# Antibody Fv variants against a DUF7736 domain-containing protein

The target was a DUF7736 domain-containing protein: MMDIQRLRNLTTGILHTDIGHVYEDIEAVTGKNGLMTHMIPNMLKAIEPWLKENVTDERYWNKVFDTEHQGEYSLPQPSESERDLMIQRFQAMPDPLLSQFT

Starting Fv, with heavy (HC) and light (LC) chains each numbered sequentially: VH: EVQLVESGGGLVQPGGSLRLSCAASGFTFSLYSMNWVRQAPGKGLEWVGEIMFKAFNDTTHYAESVKGRFTISRDDSKNSLYLQMNSLKTEDTAVYYCARQTYPFGDPDPDPYLKDPWGQGTTVTVSS VL: DIVMTQTPLSLSVTPGQPASISCKSSQSLQYSSGKTFFNWVLQKPGQSPQRLIYEVSNRDSGVPDRFSGSGSGTDFTLKISRVEAEDVGVYYCMQFKSKSTFGQGTKLEIK

This is the structural model for those sequences.
């Protein structure tokens, strides 16, 4: 069970709770540890296809800061193959630090 | 090296408005949340508000003492942070600092994100 | 909001002697991963604040090793093993877990 306000951090890209939850929740979804701040935008994009398959209510995708959307959500654990796809998407994205040096 | 330089402070009457700027350099500005912090004469540090980095659609949060009167914005293409202050009160008199947000997942050493995340400050005086 | 409480609020130390500053938060600053949203900030006389220690115990670049930070959860300590004249100023603890808040400050003076 996952707090809806935390889930909204991931689905809307609008911070409803503490930023520390974003690190923990991305690591829980991807199975990847050691997430650094500059990786967060690309990691959110990498997990989005899986989130859309598993969080289908349009209320989560409305890009709104909504403190009234409260409760718990039963988010499944991604399979190893689903996690591999997330990591593959992440690795295919340009490194934002390297793009600054070109 | 990381540098933050505030500007736009001055003398203003109660009820007036003022816009502060913070110019950032030496790090990837768009990847960091930014803070405004103030210090009234002879007092301690008080957090004013924050603006989240790009992944969180520039979400803002404010201290209750300024909510509804102050607005934080950022322009990542100009590496700039702004504080719009409206309906100013005498208790808003302070030195205003911009500060880069520290993240809990430590920077690699050496890391271009490290060092001196505070600016030098700009003074706002609200007086009749 | 998370309240940060520093003790003592003023400290007068003979040069060469140790100093210790305590900070307590009204709720845990730690997540289940063990990561902790706590810094120490120093403001020297006539200067802007500067980060001294990040994430409980990590010294910023250029901070002498006589400064050490420790603690977890709600209880944090800054120690100076041998105080020097250049260490005078006001020391603030701060949290950045939920918005940000600062302790009241501890003024360090030379006796």
């Amino acid at each position: 069970m996952m707090d809806i306000q935390r889930l909204r951090n991931l689905t809307t890209g609008i911070l409803h709770t503490d930023i520390g939850h974003v690190y923990e929740d991305i690591e829980a979804v991807t199975g990847k540890n050691g997430l650094m701040t500059h990786m967060i935008p690309n990691m959110l994009k990498a997990i989005e296809p899986w989130l859309k398959e598993n969080v289908t209510d349009e209320r989560y995708w409305n890009k709104v800061f909504d403190t009234e959307h409260q409760g718990e959500y039963s988010l499944p654990q991604p399979s190893e193959s689903e996690r591999d796809l997330m990591i593959q998407r992440f690795q295919a994205m340009p490194d934002p630090l390297l793009s600054q040096f070109t | 090296e990381v540098q933050l330089v505030e500007s736009g402070g001055g003398l203003v009457q109660p009820g007036g408005s003022l816009r502060l700027s913070c110019a950032a350099s030496g790090f990837t500005f768009s990847l960091y949340s930014m803070n405004w912090v103030r210090q009234a004469p002879g007092k301690g540090l008080e957090w004013v508000g924050e603006i989240m980095f790009k992944a969180f659609n520039d979400t803002t949060h404010y201290a209750e003492s300024v909510k509804g009167r102050f607005t934080i914005s950022r322009d990542d293409s100009k590496n700039s942070l702004y504080l719009q202050m409206n309906s100013l009160k005498t208790e808003d008199t302070a030195v205003y600092y911009c500060a880069r947000q520290t993240y809990p997942f430590g920077d690699p050493d050496p890391d271009p994100y490290l060092k001196d995340p505070w600016g030098q400050g700009t003074t706002v005086t609200v007086s009749s | 909001d998370i309240v940060m409480t520093q003790t003592p609020l003023s400290l007068s130390v003979t040069p060469g002697q140790p100093a210790s500053i305590s900070c307590k938060s009204s709720q845990s600053l730690q997540y289940s991963s063990g990561k902790t949203f706590f810094n120490w900030v120093l403001q020297k006389p006539g200067q802007s604040p500067q980060r001294l220690i990040y994430e409980v115990s990590n010294r910023d670049s250029g901070v002498p090793d006589r400064f050490s930070g420790s603690g977890s959860g709600t209880d944090f300590t800054l120690k100076i093993s041998r105080v020097e004249a250049e260490d005078v100023g006001v020391y603030y603890c701060m949290q950045f877990k939920s918005k940000s808040t600062f302790g009241q400050g501890t003024k360090l003076e030379i006796k």

All structures and binding outcomes below were predicted by computation, and none was measured.

## HC Asn57Tyr

HC Asn57, in CDR-H2, hydrogen-bonded to the backbone of target Thr12 and Gly13 and rested against Ile14. With tyrosine there, the variant was expected to be a stronger binder and became the working design. The ring kept the Ile14 contact without the hydrogen bonds, while HC Thr59 shifted from target Ile14 to Leu15. Nonpolar packing may have outweighed the lost bonds in this setting.

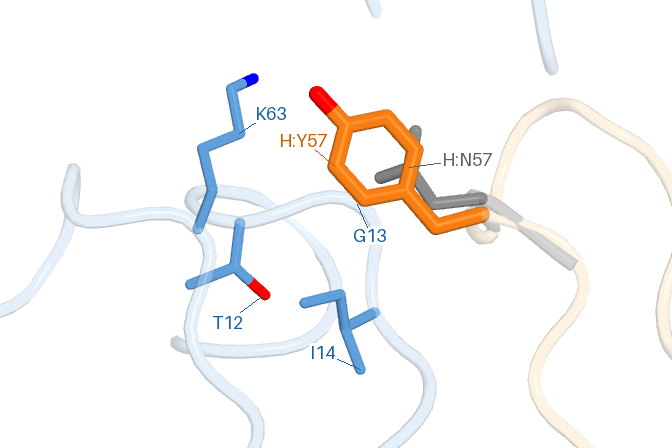
HC Asn57Tyr near target Thr12, Gly13 and Ile14, with the old side chain gray, the new one orange and target residues blue. Only one of the repeated predictions is pictured each time, with dashes for its possible hydrogen bonds; the discussion ignores those that don't recur across predictions.

## HC Tyr32Phe/Tyr57Phe/Tyr103Leu

HC Tyr32 had no stable target contact, HC Tyr57 touched target Ile14, and HC Tyr103, in CDR-H3, lay against target Ile19 and Tyr23. Replacing all three was expected to give a weaker binder. HC Phe32 remained unengaged, Phe57 met target Gly13 and Ile14, and HC Asp107 gained target Thr37. HC Leu103 kept Ile19 but lost Tyr23, a plausible cost of removing the ring, though it was not isolated.

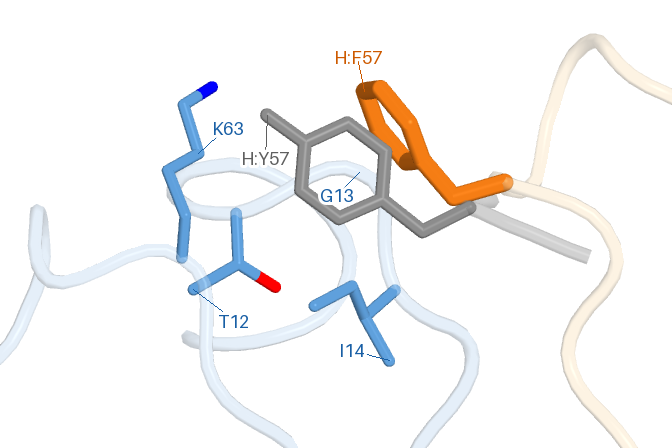
HC Tyr57Phe beside target Thr12, Gly13 and Ile14.

## HC Asp107Ser

This mutation replaced a CDR-H3 aspartate that only grazed target Thr37. The variant was expected to be a weaker binder than the working design. Serine brushed target Met36 instead, and such marginal contacts did not explain the decline.

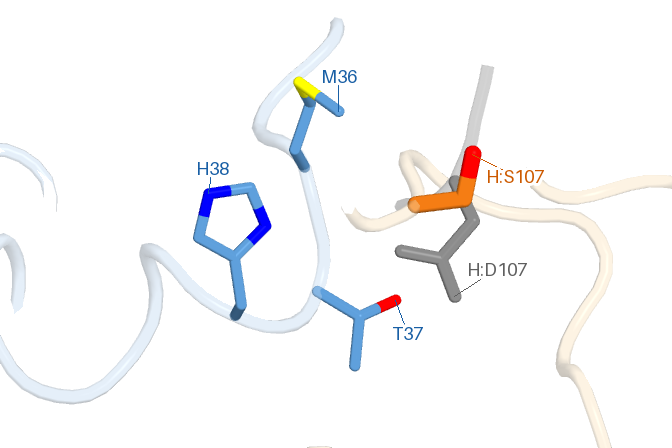
HC Asp107Ser with target Met36, Thr37 and His38.

## HC Phe56Asn

HC Phe56, in CDR-H2, sat among target Leu15, Ile19, Val22 and Ile40. Asparagine there was expected to make a much weaker binder, and the complex could not be modelled reliably. A small polar amide was probably a poor substitute for a ring buried among aliphatic side chains.

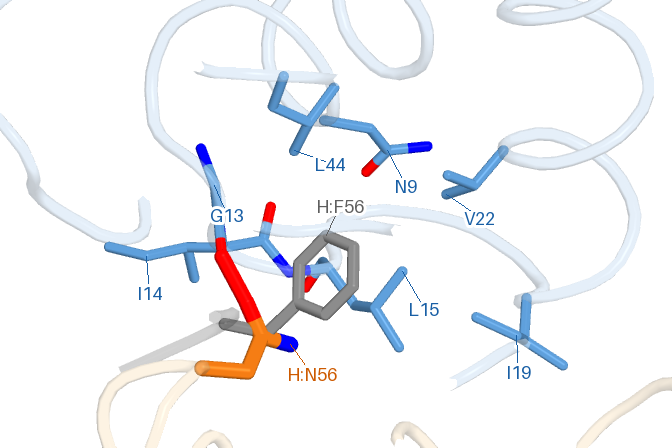
HC Phe56Asn amid target Ile14, Leu15, Ile19 and Val22.

## HC Phe105Gly

Glycine removed the CDR-H3 ring that leaned on target Tyr23. Predicted binding was essentially unchanged, and the working design kept phenylalanine. HC Gly105 skimmed target Leu35 and Met36, while HC Phe53 gained target Pro41, HC Tyr103 gained Thr37 and LC Lys35 reached Tyr23. These contacts may have compensated for the missing ring.

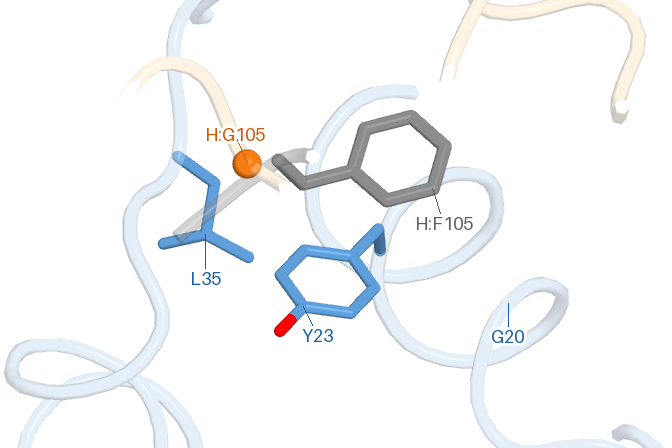
HC Phe105Gly near target Gly20, Tyr23 and Leu35.

## HC Gly106Ala and LC Ser33Asn/Phe37Glu

HC Gly106 hydrogen-bonded to target Thr37, backbone to backbone. In CDR-L1, LC Ser33 lightly touched target Glu24, and LC Phe37 grazed target Ile19 and Gly20. Together, the mutations were expected to yield a weaker binder.

HC Ala106 contacted target Met36 in place of the hydrogen bond, LC Asn33 brushed target Glu24 and Glu27, and LC Glu37 held no lasting contact. Either the lost backbone pairing or the lost LC ring could have been responsible.

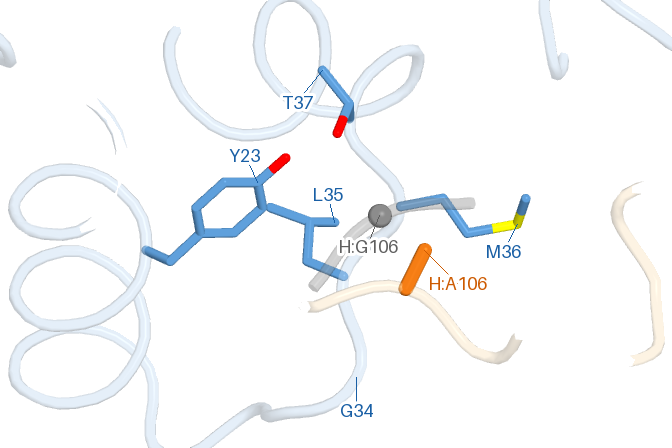
HC Gly106Ala alongside target Leu35, Met36 and Thr37.

## HC Phe56Arg/Gly106Tyr/Asp107Thr

HC Phe56 occupied the hydrophobic patch around target Leu15 and Ile19, HC Gly106 paired with the target Thr37 backbone, and HC Asp107 just reached that threonine. A far weaker binder was expected from the triple mutation. No dependable binding geometry emerged. Placing a charge in the hydrophobic patch was a likely cause, although the bulk added to CDR-H3 may have contributed.

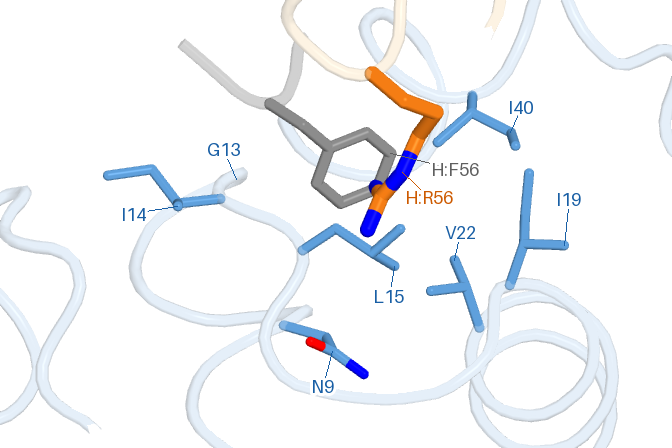
HC Phe56Arg among target Leu15, Ile19, Val22 and Ile40.

## LC Phe37Leu

LC Phe37 made only glancing contact with target Ile19 and Gly20. The leucine variant was expected to be a much weaker binder, and its placement on the target was uncertain. Direct contacts explained neither the size of the loss nor why the earlier glutamate-containing variant suffered less. The ring may have helped support neighboring binder loops.

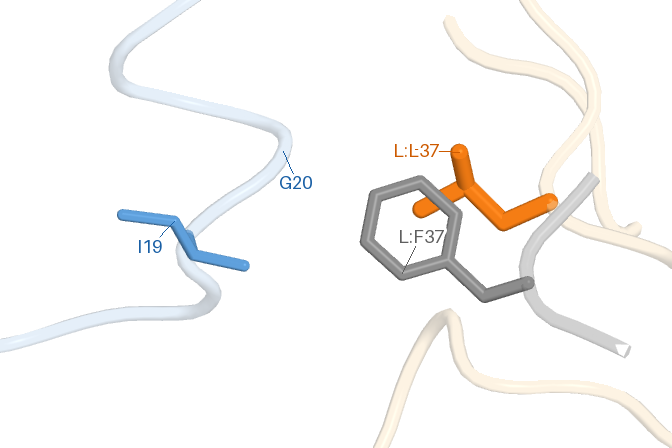
LC Phe37Leu next to target Ile19 and Gly20.

## HC Gly26Tyr

HC Gly26, in CDR-H1, had no persistent contact with the target. With tyrosine, the variant was expected to bind about as well as the working design and was not carried forward. The new ring also found no partner, suggesting that the position lay outside the interface.

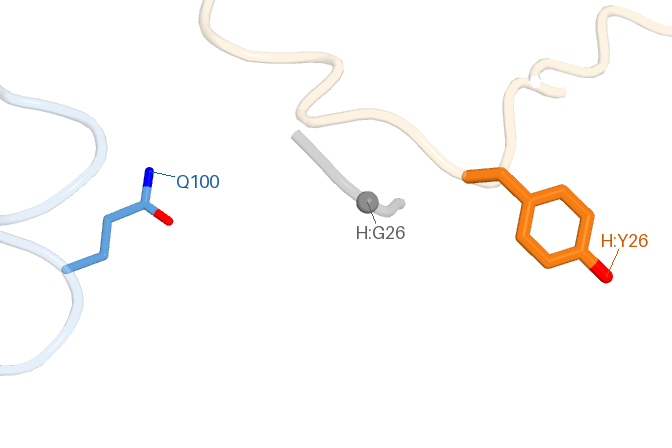
HC Gly26Tyr shown with target Gln100.

## HC Thr28Asp/Met52Phe/Tyr103His

HC Thr28 skimmed target Gln100, HC Met52 lay against target Leu15 and Ile19, and HC Tyr103 spanned target Ile19 and Tyr23. The combination was expected to be a weaker binder. HC Asp28 lost its faint contact, whereas HC Phe52 retained both partners. HC His103, like leucine before it, kept Ile19 but not Tyr23. This hinted that the larger tyrosine fitted better, although neither replacement was tested alone.

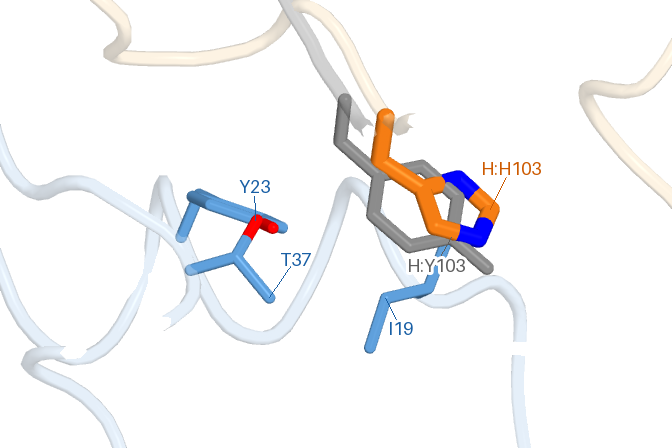
HC Tyr103His near target Ile19, Tyr23 and Thr37.

## HC Phe105Tyr/Asp107Val/Pro108Leu

Within CDR-H3, HC Phe105 rested on target Tyr23, while HC Asp107 and Pro108 scarcely reached target Thr37 and Met36, respectively. This variant was expected to be a stronger binder, and all three mutations entered the working design.

HC Tyr105 stayed on target Tyr23, and HC Val107 packed against target His38. HC Leu108 contacted target His38 and Leu97 and hydrogen-bonded to His38 through its backbone. Replacing proline frees a backbone NH, which may have allowed that bond, and the aliphatic side chains probably covered this surface better. No single mutation could be credited.

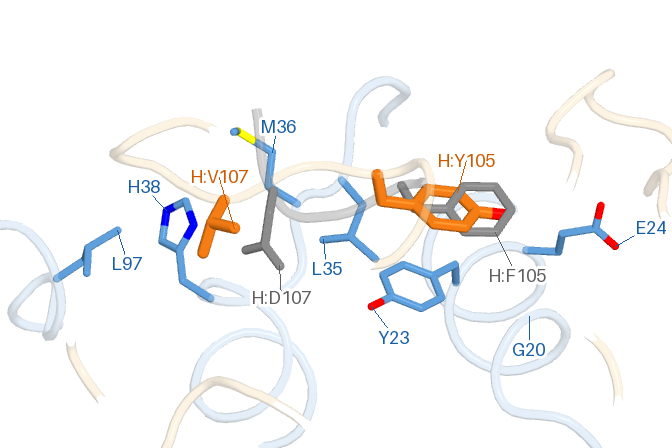
HC Phe105Tyr/Asp107Val with target Tyr23, Met36, His38 and Leu97.

## HC Tyr105Gly/Val107Asp and LC Ser33Asn

HC Tyr105 contacted target Tyr23, HC Val107 contacted target His38, and LC Ser33 grazed target Glu24. Mutating them was expected to produce a weaker binder.

Only faint contacts remained at these positions: HC Gly105 with target Leu35 and Met36, HC Asp107 with Gly34, and LC Asn33 with Tyr23, Glu24 and Glu27. HC Gly106 lost its hydrogen bonds to target Thr37. Gains elsewhere, including a bond from LC Tyr31 to target Asp18, apparently did not offset the looser hold of CDR-H3.

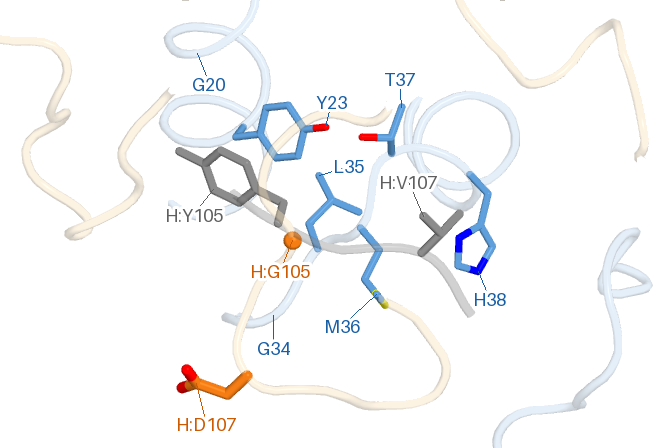
HC Tyr105Gly/Val107Asp beside target Tyr23 and the stretch from Gly34 to His38.

## HC Tyr57Asn

In the current working design, HC Tyr57 no longer touched the target consistently. Restoring asparagine was expected to give a stronger binder, and the mutation was kept. Asparagine made no stable contact either, so the contacts left the gain unexplained. The preference at this position seemed to depend on the CDR-H3 sequence, which had changed since tyrosine was introduced.

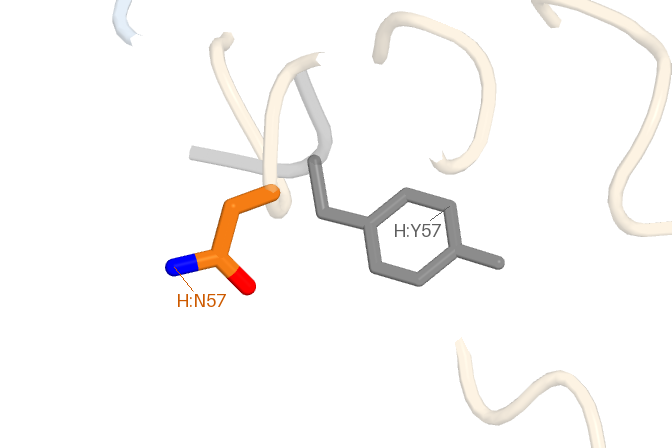
HC Tyr57Asn, with no target residue close enough to be drawn.

## HC Met52Leu/Tyr105Glu/Val107Asp

HC Met52 bridged target Leu15 and Ile19, while HC Tyr105 and Val107 lay on target Tyr23 and His38, respectively. The resulting variant was expected to be a far weaker binder.

The Fv shifted on the target. HC Leu52 retained only Leu15, and HC Asp107 disengaged. HC Glu105 touched target Met36 and hydrogen-bonded to Thr37, but the backbone bonds from HC Gly106 to Thr37 and from HC Leu108 to His38 disappeared. The acidic residues may have drawn the loop into a less favorable arrangement.

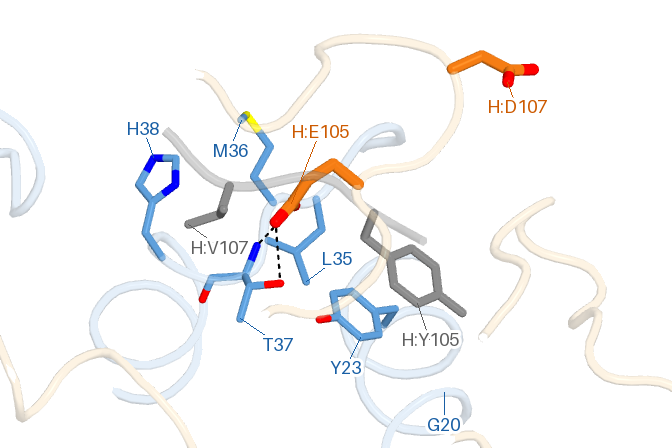
HC Tyr105Glu/Val107Asp near target Tyr23, Met36, Thr37 and His38.

## HC Leu31Ile/Tyr105Asp/Leu108Pro

HC Leu31, in CDR-H1, touched target His38, and HC Tyr105 touched target Tyr23. HC Leu108 packed against target His38 and Leu97, with a backbone bond to the histidine. A much weaker binder was expected when all three were replaced.

HC Ile31 kept His38 and added Leu97, while HC Asp105 engaged target Met36 and Thr37 as glutamate had. However, HC Pro108 made no lasting contact, HC Val107 left His38, and HC Gly106 lost its bonds to Thr37. Proline's missing NH and a carboxylate competing for Thr37 could both have disrupted the loop.

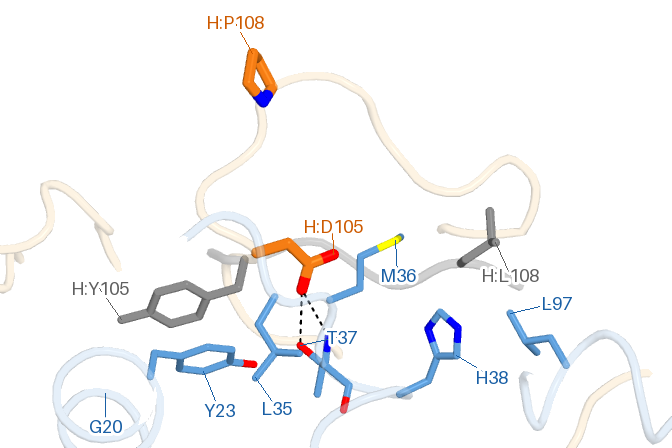
HC Tyr105Asp/Leu108Pro with target Tyr23, Thr37, His38 and Leu97.

## HC Phe105Tyr/Asp107Val/Pro108Leu in the whole complex

The best design overall was the variant that restored HC Asn57. It differed from the start only by HC Phe105Tyr/Asp107Val/Pro108Leu and was expected to be a much stronger binder.

Its sequence was: VH: EVQLVESGGGLVQPGGSLRLSCAASGFTFSLYSMNWVRQAPGKGLEWVGEIMFKAFNDTTHYAESVKGRFTISRDDSKNSLYLQMNSLKTEDTAVYYCARQTYPYGVLDPDPYLKDPWGQGTTVTVSS VL: DIVMTQTPLSLSVTPGQPASISCKSSQSLQYSSGKTFFNWVLQKPGQSPQRLIYEVSNRDSGVPDRFSGSGSGTDFTLKISRVEAEDVGVYYCMQFKSKSTFGQGTKLEIK

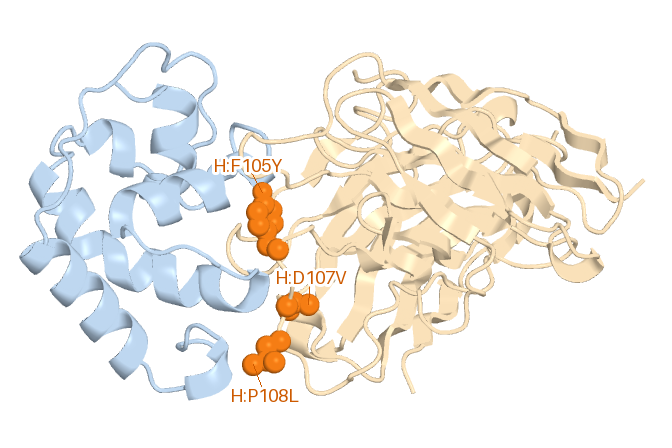
The whole final complex, with the target pale blue, the binder pale orange and side chains differing from the start as orange spheres.

The predictions favored hydrophobic CDR-H2 side chains around target Leu15, Ile19 and Val22, notably HC Phe56, accompanied by HC Met52 and Phe53. In CDR-H3, they favored HC Tyr103 against target Ile19, glycine at HC 106 for backbone pairing with target Thr37, and aliphatic residues at HC 107 and 108 over target His38 and Leu97. A ring at HC 105 covered target Tyr23, although it was dispensable in an earlier background. LC Tyr31 lay against target Gly20, His21 and Glu24, LC Ser98 hydrogen-bonded to target Asp18, and phenylalanine was preferred at LC 37 despite little direct contact.

The predictions disfavored polar or charged replacements at HC 56 and removal of the LC Phe37 ring. They also weighed against combinations that placed acidic residues at HC 105 or 107, or proline at HC 108, at the expense of the backbone hydrogen bonds between CDR-H3 and the target.